# Tuning a nanobody against a bacterial metal-dependent transcriptional regulator

Target sequence: MTPKREDYLKLIFELGGDEVKVNNKQIVSGLDVSAASVSEMISKLVKEDLVEHSPYQGVQLTEKGLKKASTLIRKHRIWEVFLVEHLNYTWND

Starting nanobody (VHH): EVQLVESGGGVVQPGGSLRLSCVASRIIVRYNNMAWYRQTPGNQRDWLATILTNGRILYADSVKGRFTVSRDNAKNTVYLQMNSLRPEDTALYYCRDKDYLYWGQGTLVTVSS

Co-folded model of the target and the binder:
Amino acid sequence: MTPKREDYLKLIFELGGDEVKVNNKQIVSGLDVSAASVSEMISKLVKEDLVEHSPYQGVQLTEKGLKKASTLIRKHRIWEVFLVEHLNYTWND
Amino acid sequence: EVQLVESGGGVVQPGGSLRLSCVASRIIVRYNNMAWYRQTPGNQRDWLATILTNGRILYADSVKGRFTVSRDNAKNTVYLQMNSLRPEDTALYYCRDKDYLYWGQGTLVTVSS
Repeated sequence: MTPKREDYLKLIFELGGDEVKVNNKQIVSGLDVSAASVSEMISKLVKEDLVEHSPYQGVQLTEKGLKKASTLIRKHRIWEVFLVEHLNYTWND
Repeated sequence: EVQLVESGGGVVQPGGSLRLSCVASRIIVRYNNMAWYRQTPGNQRDWLATILTNGRILYADSVKGRFTVSRDNAKNTVYLQMNSLRPEDTALYYCRDKDYLYWGQGTLVTVSS
């Protein structure tokens, strides 16, 4: 499945993109996509004010981007915790 | 509220080792992505590492091979093992909860001869 906008935001955040610039090579490796695809998505994220792009240094989350990334991670975490509790309950029966 | 309490900082000679601890309360480290950062005076904060809930650990290139992150779910604690310390590692070290964006107070590491 092709990585979506949300996958980029989450990866950038986990690579410290809330505090440091994340270079495009890290994103290429992390999502296993082409450099062209990364550049195209970064342009979209910049237009949406979710990241700031610094030529030759990489991207960093804006305040808006950080709020979105953290919300996405928390939503995924709620589902993950539910599955663990369900499996433990089923296992212990 | 969430509390993250770092400890283990101190003064150490170049080439030495330190182990930092981050004890969490009101969150469960097993179910939170947790990270280590550091800051030197007058500079932006640097990201060092993130430990994901699935156990995968992401490291900054600057510390890969020298620093190791681990966690102890029973003690609700995340660790940063720092080896082969250099004067440029002198900084205030912070633990962070990446799910809810809480910071610890920091613990100071000074590397000097």

The site on the regulator had two parts. Around target Phe13, Glu14, Leu15 and Asp18, greasy and acidic side chains met the binder's framework and all three CDR loops. A second patch, including target Ile73, Arg74, Arg77 and Glu80, also met the loops. Numbering is sequential along each chain and follows no antibody scheme.

All structures and binding effects here were computed, not measured, and reflect how a model judged the interface. Each step was built on the incumbent, the best design so far, and compared with it.

## 1. Thr53Ser

Binder Thr53, in CDR2, hydrogen-bonded to target Arg77 and Glu80 and leaned against Arg77. The Thr53Ser variant showed poorer predicted binding and could not be placed reliably. Serine keeps the hydroxyl but lacks the methyl, which may have steadied it in this arrangement.

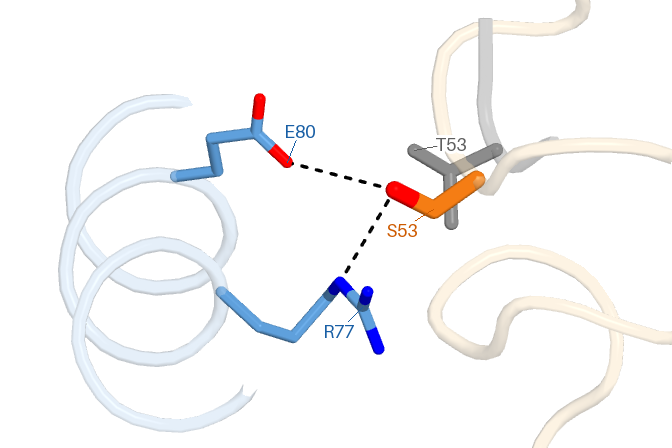
Thr53Ser near target Arg77 and Glu80, with the old side chain gray, the new one orange and target residues blue. Each close-up shows one of several predicted models, with close polar atoms joined by dashes; the text counts only contacts that most of the models share.

## 2. Tyr31Thr and Asp99Asn

Binder Tyr31, in CDR1, lay against target Val81 and Val84, its backbone bonded to Arg77. Asp99, in CDR3, touched target Ile73 and formed a salt bridge with Arg77. According to the prediction, the pair made the binder worse at holding the target. No trustworthy pose emerged, and the loss of the ring could not be separated from the loss of the charge.

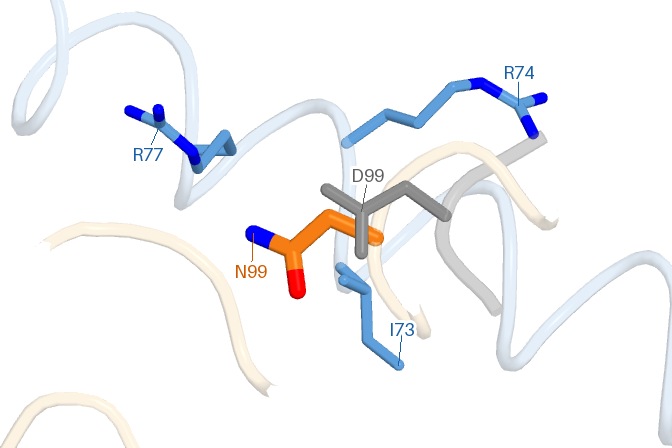
Asp99Asn beside target Ile73, Arg74 and Arg77.

## 3. Asp99Val

This step replaced only binder Asp99, the salt-bridge partner of target Arg77. Predicted binding strength seemed about level with the incumbent, which stayed. Val99 lay against target Ile73, Arg74 and Arg77 and made a backbone hydrogen bond to Arg74, while binder Thr53 lost its bond to target Glu80. Arginine has a greasy stem, so nonpolar contact plausibly made up for the missing salt bridge.

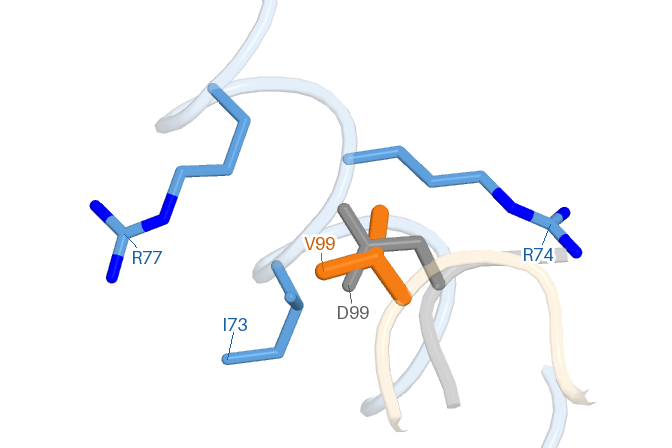
Asp99Val beside target Ile73, Arg74 and Arg77.

## 4. Leu52Asn

Binder Leu52, in CDR2, rested on target Glu14. The Leu52Asn variant showed weaker computed binding, with its placement uncertain. Asparagine is similar in size but polar, and probably covered the glutamate's carbon chain less well.

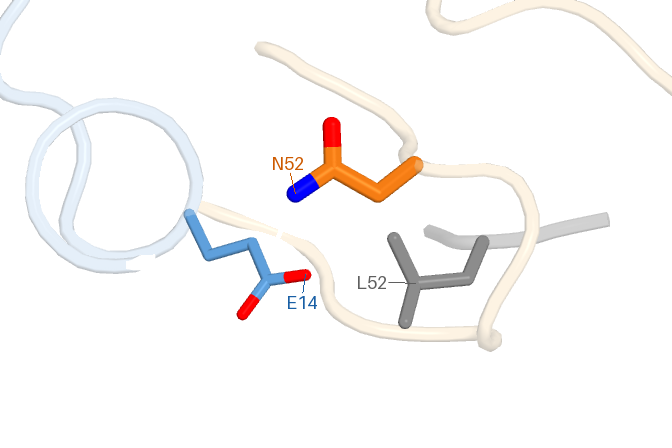
Leu52Asn next to target Glu14.

## 5. Leu58Arg and Leu101Phe

Binder Leu58, in CDR2, touched target Glu14 and Leu15, while Leu101, in CDR3, touched target Phe13, Leu66 and Ser70. In the prediction, these replacements left the binder worse at gripping the target. The model found no dependable arrangement. Either a charge beside target Leu15 or a bulkier ring near Phe13 might have been responsible.

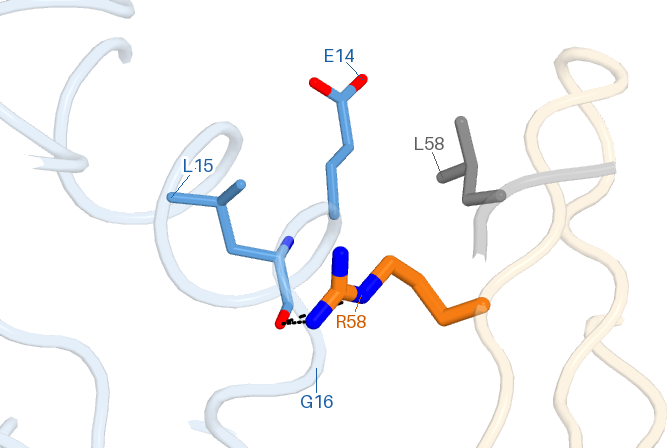
Leu58Arg near target Glu14, Leu15 and Gly16.

## 6. Lys98Tyr and Leu101Phe

Binder Lys98, in CDR3, lay against target Phe13, bonded to its backbone and paired with Asp18. Leu101 also touched that phenylalanine. Modelled binding strength seemed lower than for the incumbent, and the pose was unreliable. Two new rings may have crowded target Phe13. Leu101Phe had now featured in two setbacks, though never alone.

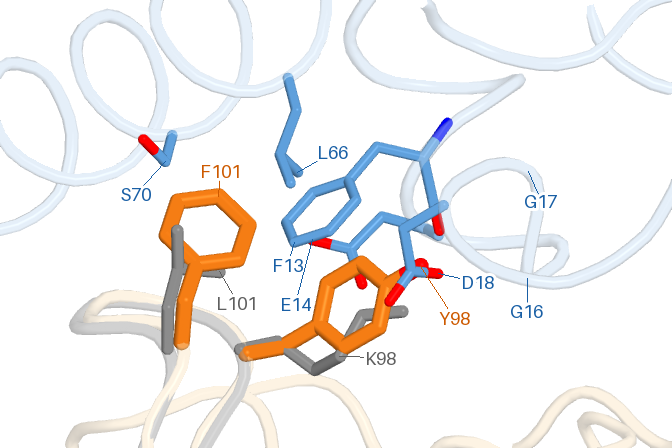
Lys98Tyr and Leu101Phe near target Phe13, Asp18 and Leu66, with the variant laid onto the earlier design's pose.

## 7. Lys98Met and Asp99Tyr

Binder Lys98 and Asp99 formed salt bridges with target Asp18 and Arg77, respectively. The variant replacing both showed better predicted binding and became the incumbent.

Met98 kept contact with target Phe13, and Tyr99 spread over Ile73, Arg74 and Arg77. Binder Arg56 gained a hydrogen bond to the backbone of target Gly30, while binder Asn33 lost its bonds to target Glu14 and Arg77. Burying charges costs their interactions with water, so uncharged side chains may have suited these partly greasy surfaces. Neither replacement could be credited alone.

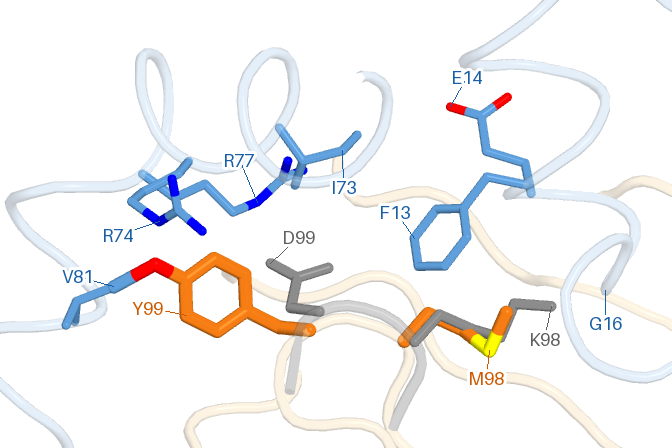
Asp99Tyr and Lys98Met near target Phe13, Ile73, Arg74 and Arg77, with the old binder laid onto the new pose.

## 8. Asn33Gly

Binder Asn33, in CDR1, now only grazed target Glu14 and Arg77. According to the prediction, Asn33Gly made the binder better at holding the target, and it was carried forward.

Gly33 itself scarcely reached target Glu14. However, binder Tyr31, Trp47 and Leu52 gained contact with target Arg77, Gln26 and Leu11, respectively, while binder Thr50 let go of target Glu14. Removing a polar side chain left without good partners probably allowed its neighbors to settle differently.

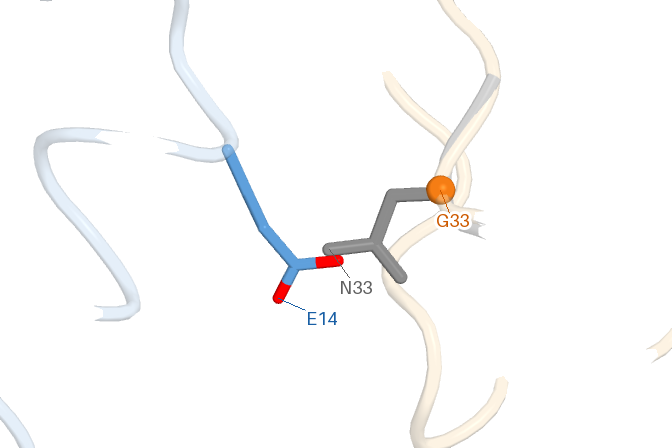
Asn33Gly near target Glu14, with the old binder laid onto the new pose.

## 9. Tyr31Trp and Leu58Thr

Binder Tyr31 now lay along target Arg77, Glu80, Val81 and Val84 and hydrogen-bonded to Glu85. Leu58 covered target Leu15, Ser29 and Gly30. Predicted binding strength seemed far lower than for the incumbent, with no credible pose. Tryptophan may have fitted poorly where tyrosine had lain, or threonine may have been too short and polar to stand in for leucine.

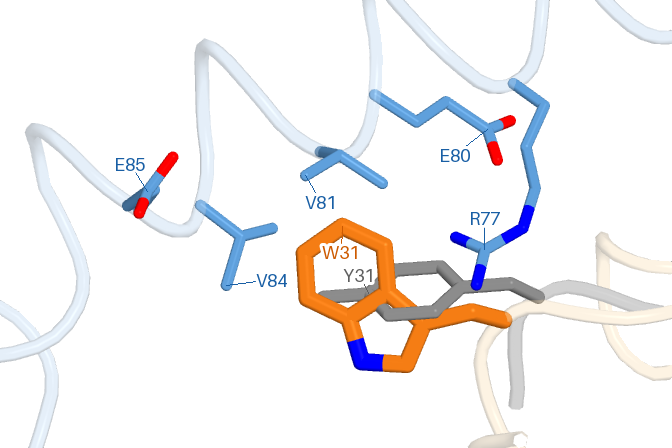
Tyr31Trp near target Arg77, Glu80, Val81, Val84 and Glu85.

## 10. Tyr31Phe and Asn32Asp

In CDR1, binder Tyr31 hydrogen-bonded to target Glu85, and Asn32 to target Arg77. The double variant showed poorer computed binding. The pose shifted, neither new residue kept a lasting contact, and binder Tyr99 left target Arg74. Losing the hydroxyl or adding an acid may have unseated the loop; the hypothetical salt bridge from Asp32 to target Arg77 did not form.

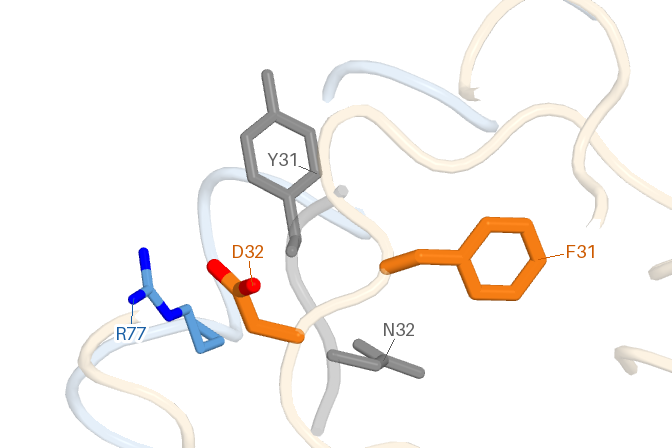
Tyr31Phe and Asn32Asp near target Arg77, with the old binder laid onto the new pose.

## 11. Thr53Ser and Tyr99Val

Binder Thr53 had by now moved to target Glu14, touching it and hydrogen-bonding through both backbone and side chain. Tyr99 covered target Ile73, Arg74 and Arg77. By the prediction, the pair made the binder far better at holding the target, and this variant became the incumbent.

Ser53 kept both kinds of bond. Val99 touched target Ile73 and made a backbone hydrogen bond to Arg74. Binder Tyr100 gained contact with target Arg74, and Thr50 bonded to the backbone of target Glu14 again, while binder Tyr31 withdrew from target Arg77, Val81 and Val84.

The smaller side chains may have let CDR2 and CDR3 seat better. Ser53 had hurt in step 1 and Val99 had been neutral in step 3, so the gain apparently depended on their combination or on the intervening changes.

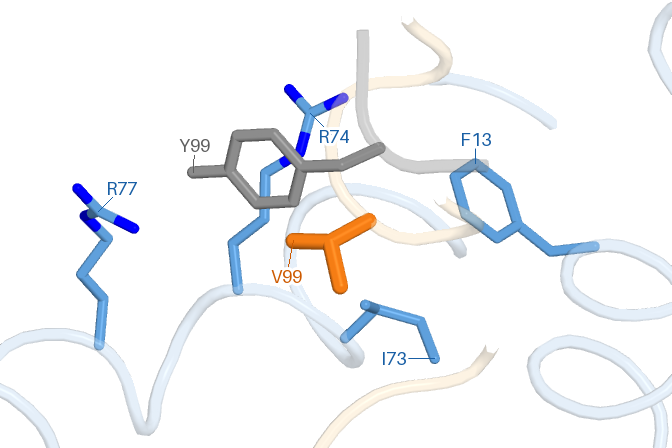
Tyr99Val near target Phe13, Ile73, Arg74 and Arg77.

## 12. Tyr31His and Met98Asn

Binder Tyr31 now just brushed target Glu80, and Met98 rested on target Glu14. Modelled binding strength seemed far below the incumbent's. Yet His31 hydrogen-bonded to target Arg77 and Glu80, and Asn98 to the backbone of Glu14. Binder Trp47 lost target Leu15, and Thr50 lost its backbone partner. The new polar bonds may not have repaid the cost of shedding water and nonpolar contact.

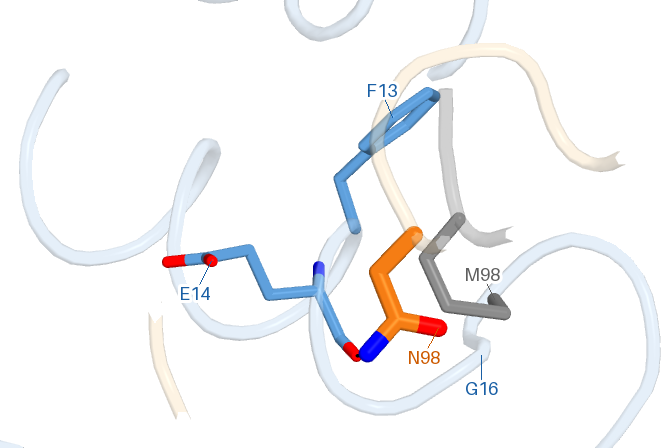
Met98Asn near target Phe13, Glu14 and Gly16.

## 13. Thr50Ser

Binder Thr50, in CDR2, hydrogen-bonded to the backbone of target Glu14. The Thr50Ser variant showed weaker predicted binding. Ser50 only skimmed target Glu14 and Leu15, binder Leu52 slid from the former to the latter, and binder Arg56 lost its bond to target Ser29. Threonine's methyl probably helped position the hydroxyl and the neighboring residues.

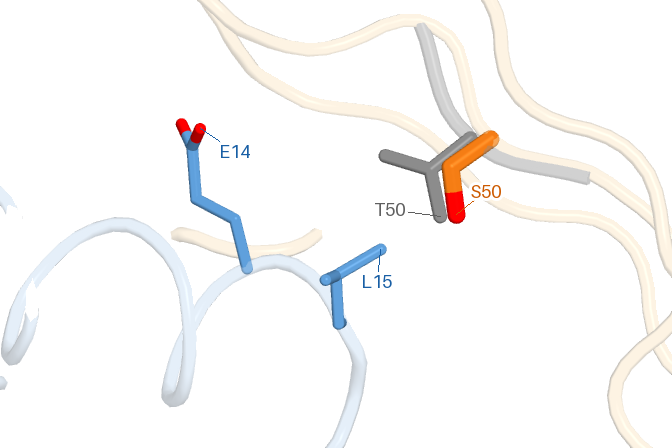
Thr50Ser near target Glu14 and Leu15.

## 14. Arg30Asn

Binder Arg30, in CDR1, had no persistent contact with the target. According to the prediction, Arg30Asn made the binder worse at holding on. Asn30 made no lasting contact either. Binder Arg26 gained a salt bridge to target Glu85, and Thr50 lost its bond to target Glu14. The contacts did not clearly explain the decline.

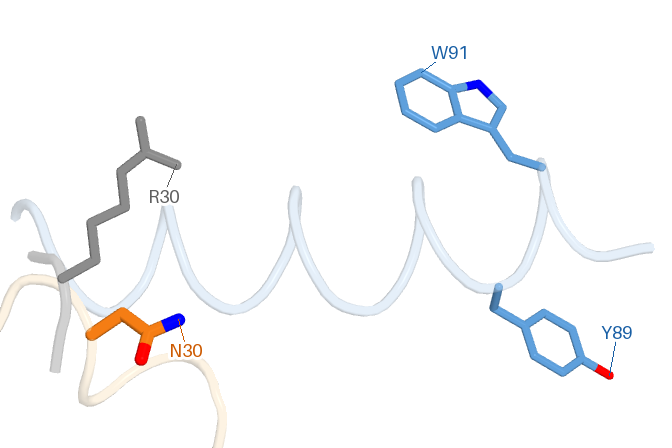
Arg30Asn, with target Tyr89 and Trp91.

## 15. Ile28Phe and Tyr100Lys

Binder Ile28, in CDR1, had no regular target partner, while Tyr100, in CDR3, lay against target Arg74. Computed binding strength seemed far lower than for the incumbent. Phe28 reached target Glu85, but Lys100 hardly met Arg74, and binder Val99 lost its backbone bond to that arginine. Trading a ring for a positive charge beside arginine was a plausible cause, though it was not isolated.

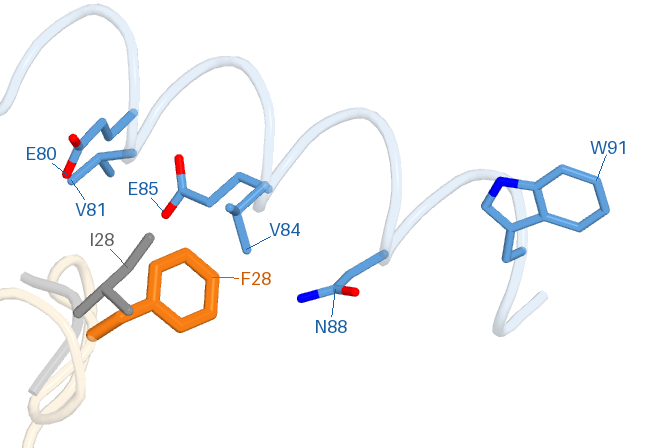
Ile28Phe near target Val81, Val84 and Glu85.

## 16. Val99Arg and Tyr100Gly

Binder Val99 touched target Ile73 and, like Tyr100, engaged Arg74. This variant showed much poorer predicted binding and could not be positioned with any certainty. Arg99 may have been repelled by target Arg74 and Arg77, while glycine removed the ring and probably loosened CDR3.

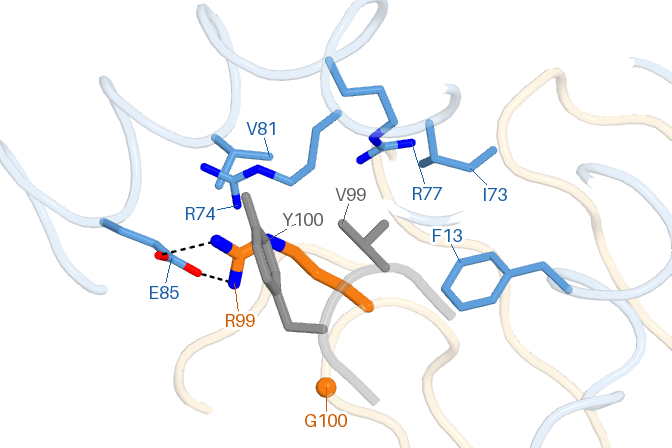
Val99Arg and Tyr100Gly near target Ile73, Arg74 and Arg77.

## 17. Met98Phe and Tyr100Gly

Binder Met98 rested on target Glu14, and Tyr100 on target Arg74. In the prediction, these replacements made the binder far worse at holding the target, with no reliable pose. Every variant lacking Tyr100 had suffered a large drop, suggesting that its ring mattered, although a rigid Phe98 could also have fitted badly.

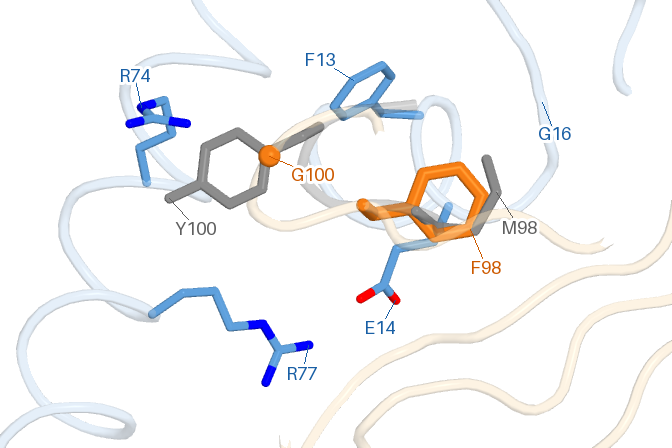
Met98Phe and Tyr100Gly near target Phe13, Glu14 and Arg74.

## 18. Arg26Ile

Binder Arg26, in CDR1, made no sustained target contact. Predicted binding strength for Arg26Ile seemed lower than for the incumbent. Ile26 also stayed clear of the target, while binder Thr50 and Leu101 lost their contacts with target Glu14 and Asp18, respectively. The effect was presumably indirect, perhaps through loop shape or overall charge.

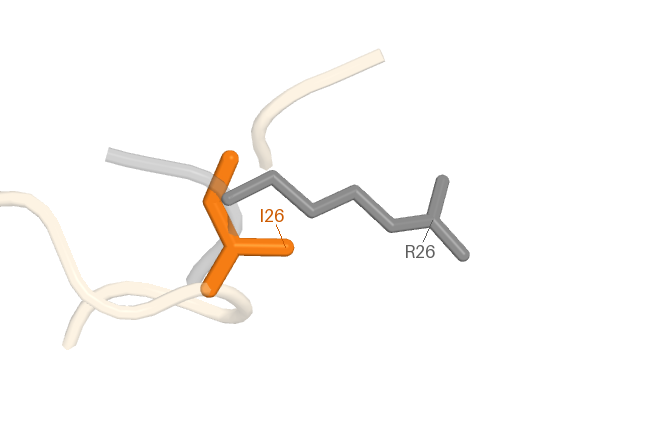
Arg26Ile, with no target residue close enough to be drawn.

## What this target wants from a binder

The best design came from step 11. It carried Asn33Gly, Thr53Ser, Lys98Met and Asp99Val, had a confidently modelled interface, and was predicted to bind far better than the start.

Final sequence: EVQLVESGGGVVQPGGSLRLSCVASRIIVRYNGMAWYRQTPGNQRDWLATILSNGRILYADSVKGRFTVSRDNAKNTVYLQMNSLRPEDTALYYCRDMVYLYWGQGTLVTVSS

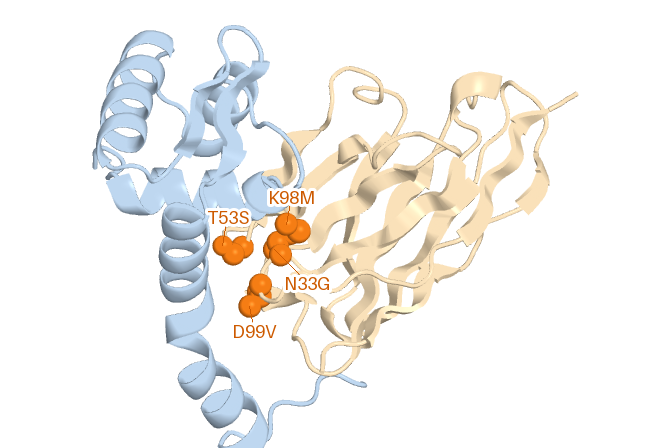
The final complex, with the target pale blue, the binder pale orange and side chains that differ from the start as orange spheres.

The predictions favored surrounding target Glu14 with small hydrogen-bonding side chains, binder Thr50 and Ser53, and nonpolar ones, Leu52 and Met98. Glycine was preferred to asparagine at nearby binder position 33. Binder Trp47 and Leu58 covered target Leu15, Leu101 covered Phe13, and Arg56 bonded to the backbone of target Ser29 and Gly30. Salt bridges joined binder Arg96 to target Asp18 and binder Asp61 to target Lys25, although these were never tested by replacement.

At target Ile73 and Arg74, the predictions favored a compact nonpolar residue at binder position 99 beside an aromatic one at 100. They disfavored variants with positive charge there, polar replacements for binder Leu52, Leu58 or Met98, and rings at 98 or 101. Replacing binder Tyr31, Arg26 or Arg30 also went with poorer predictions, despite their slight or absent contact in the final design. Much of this evidence came from paired replacements, so it applies more firmly to the combinations than to any single residue.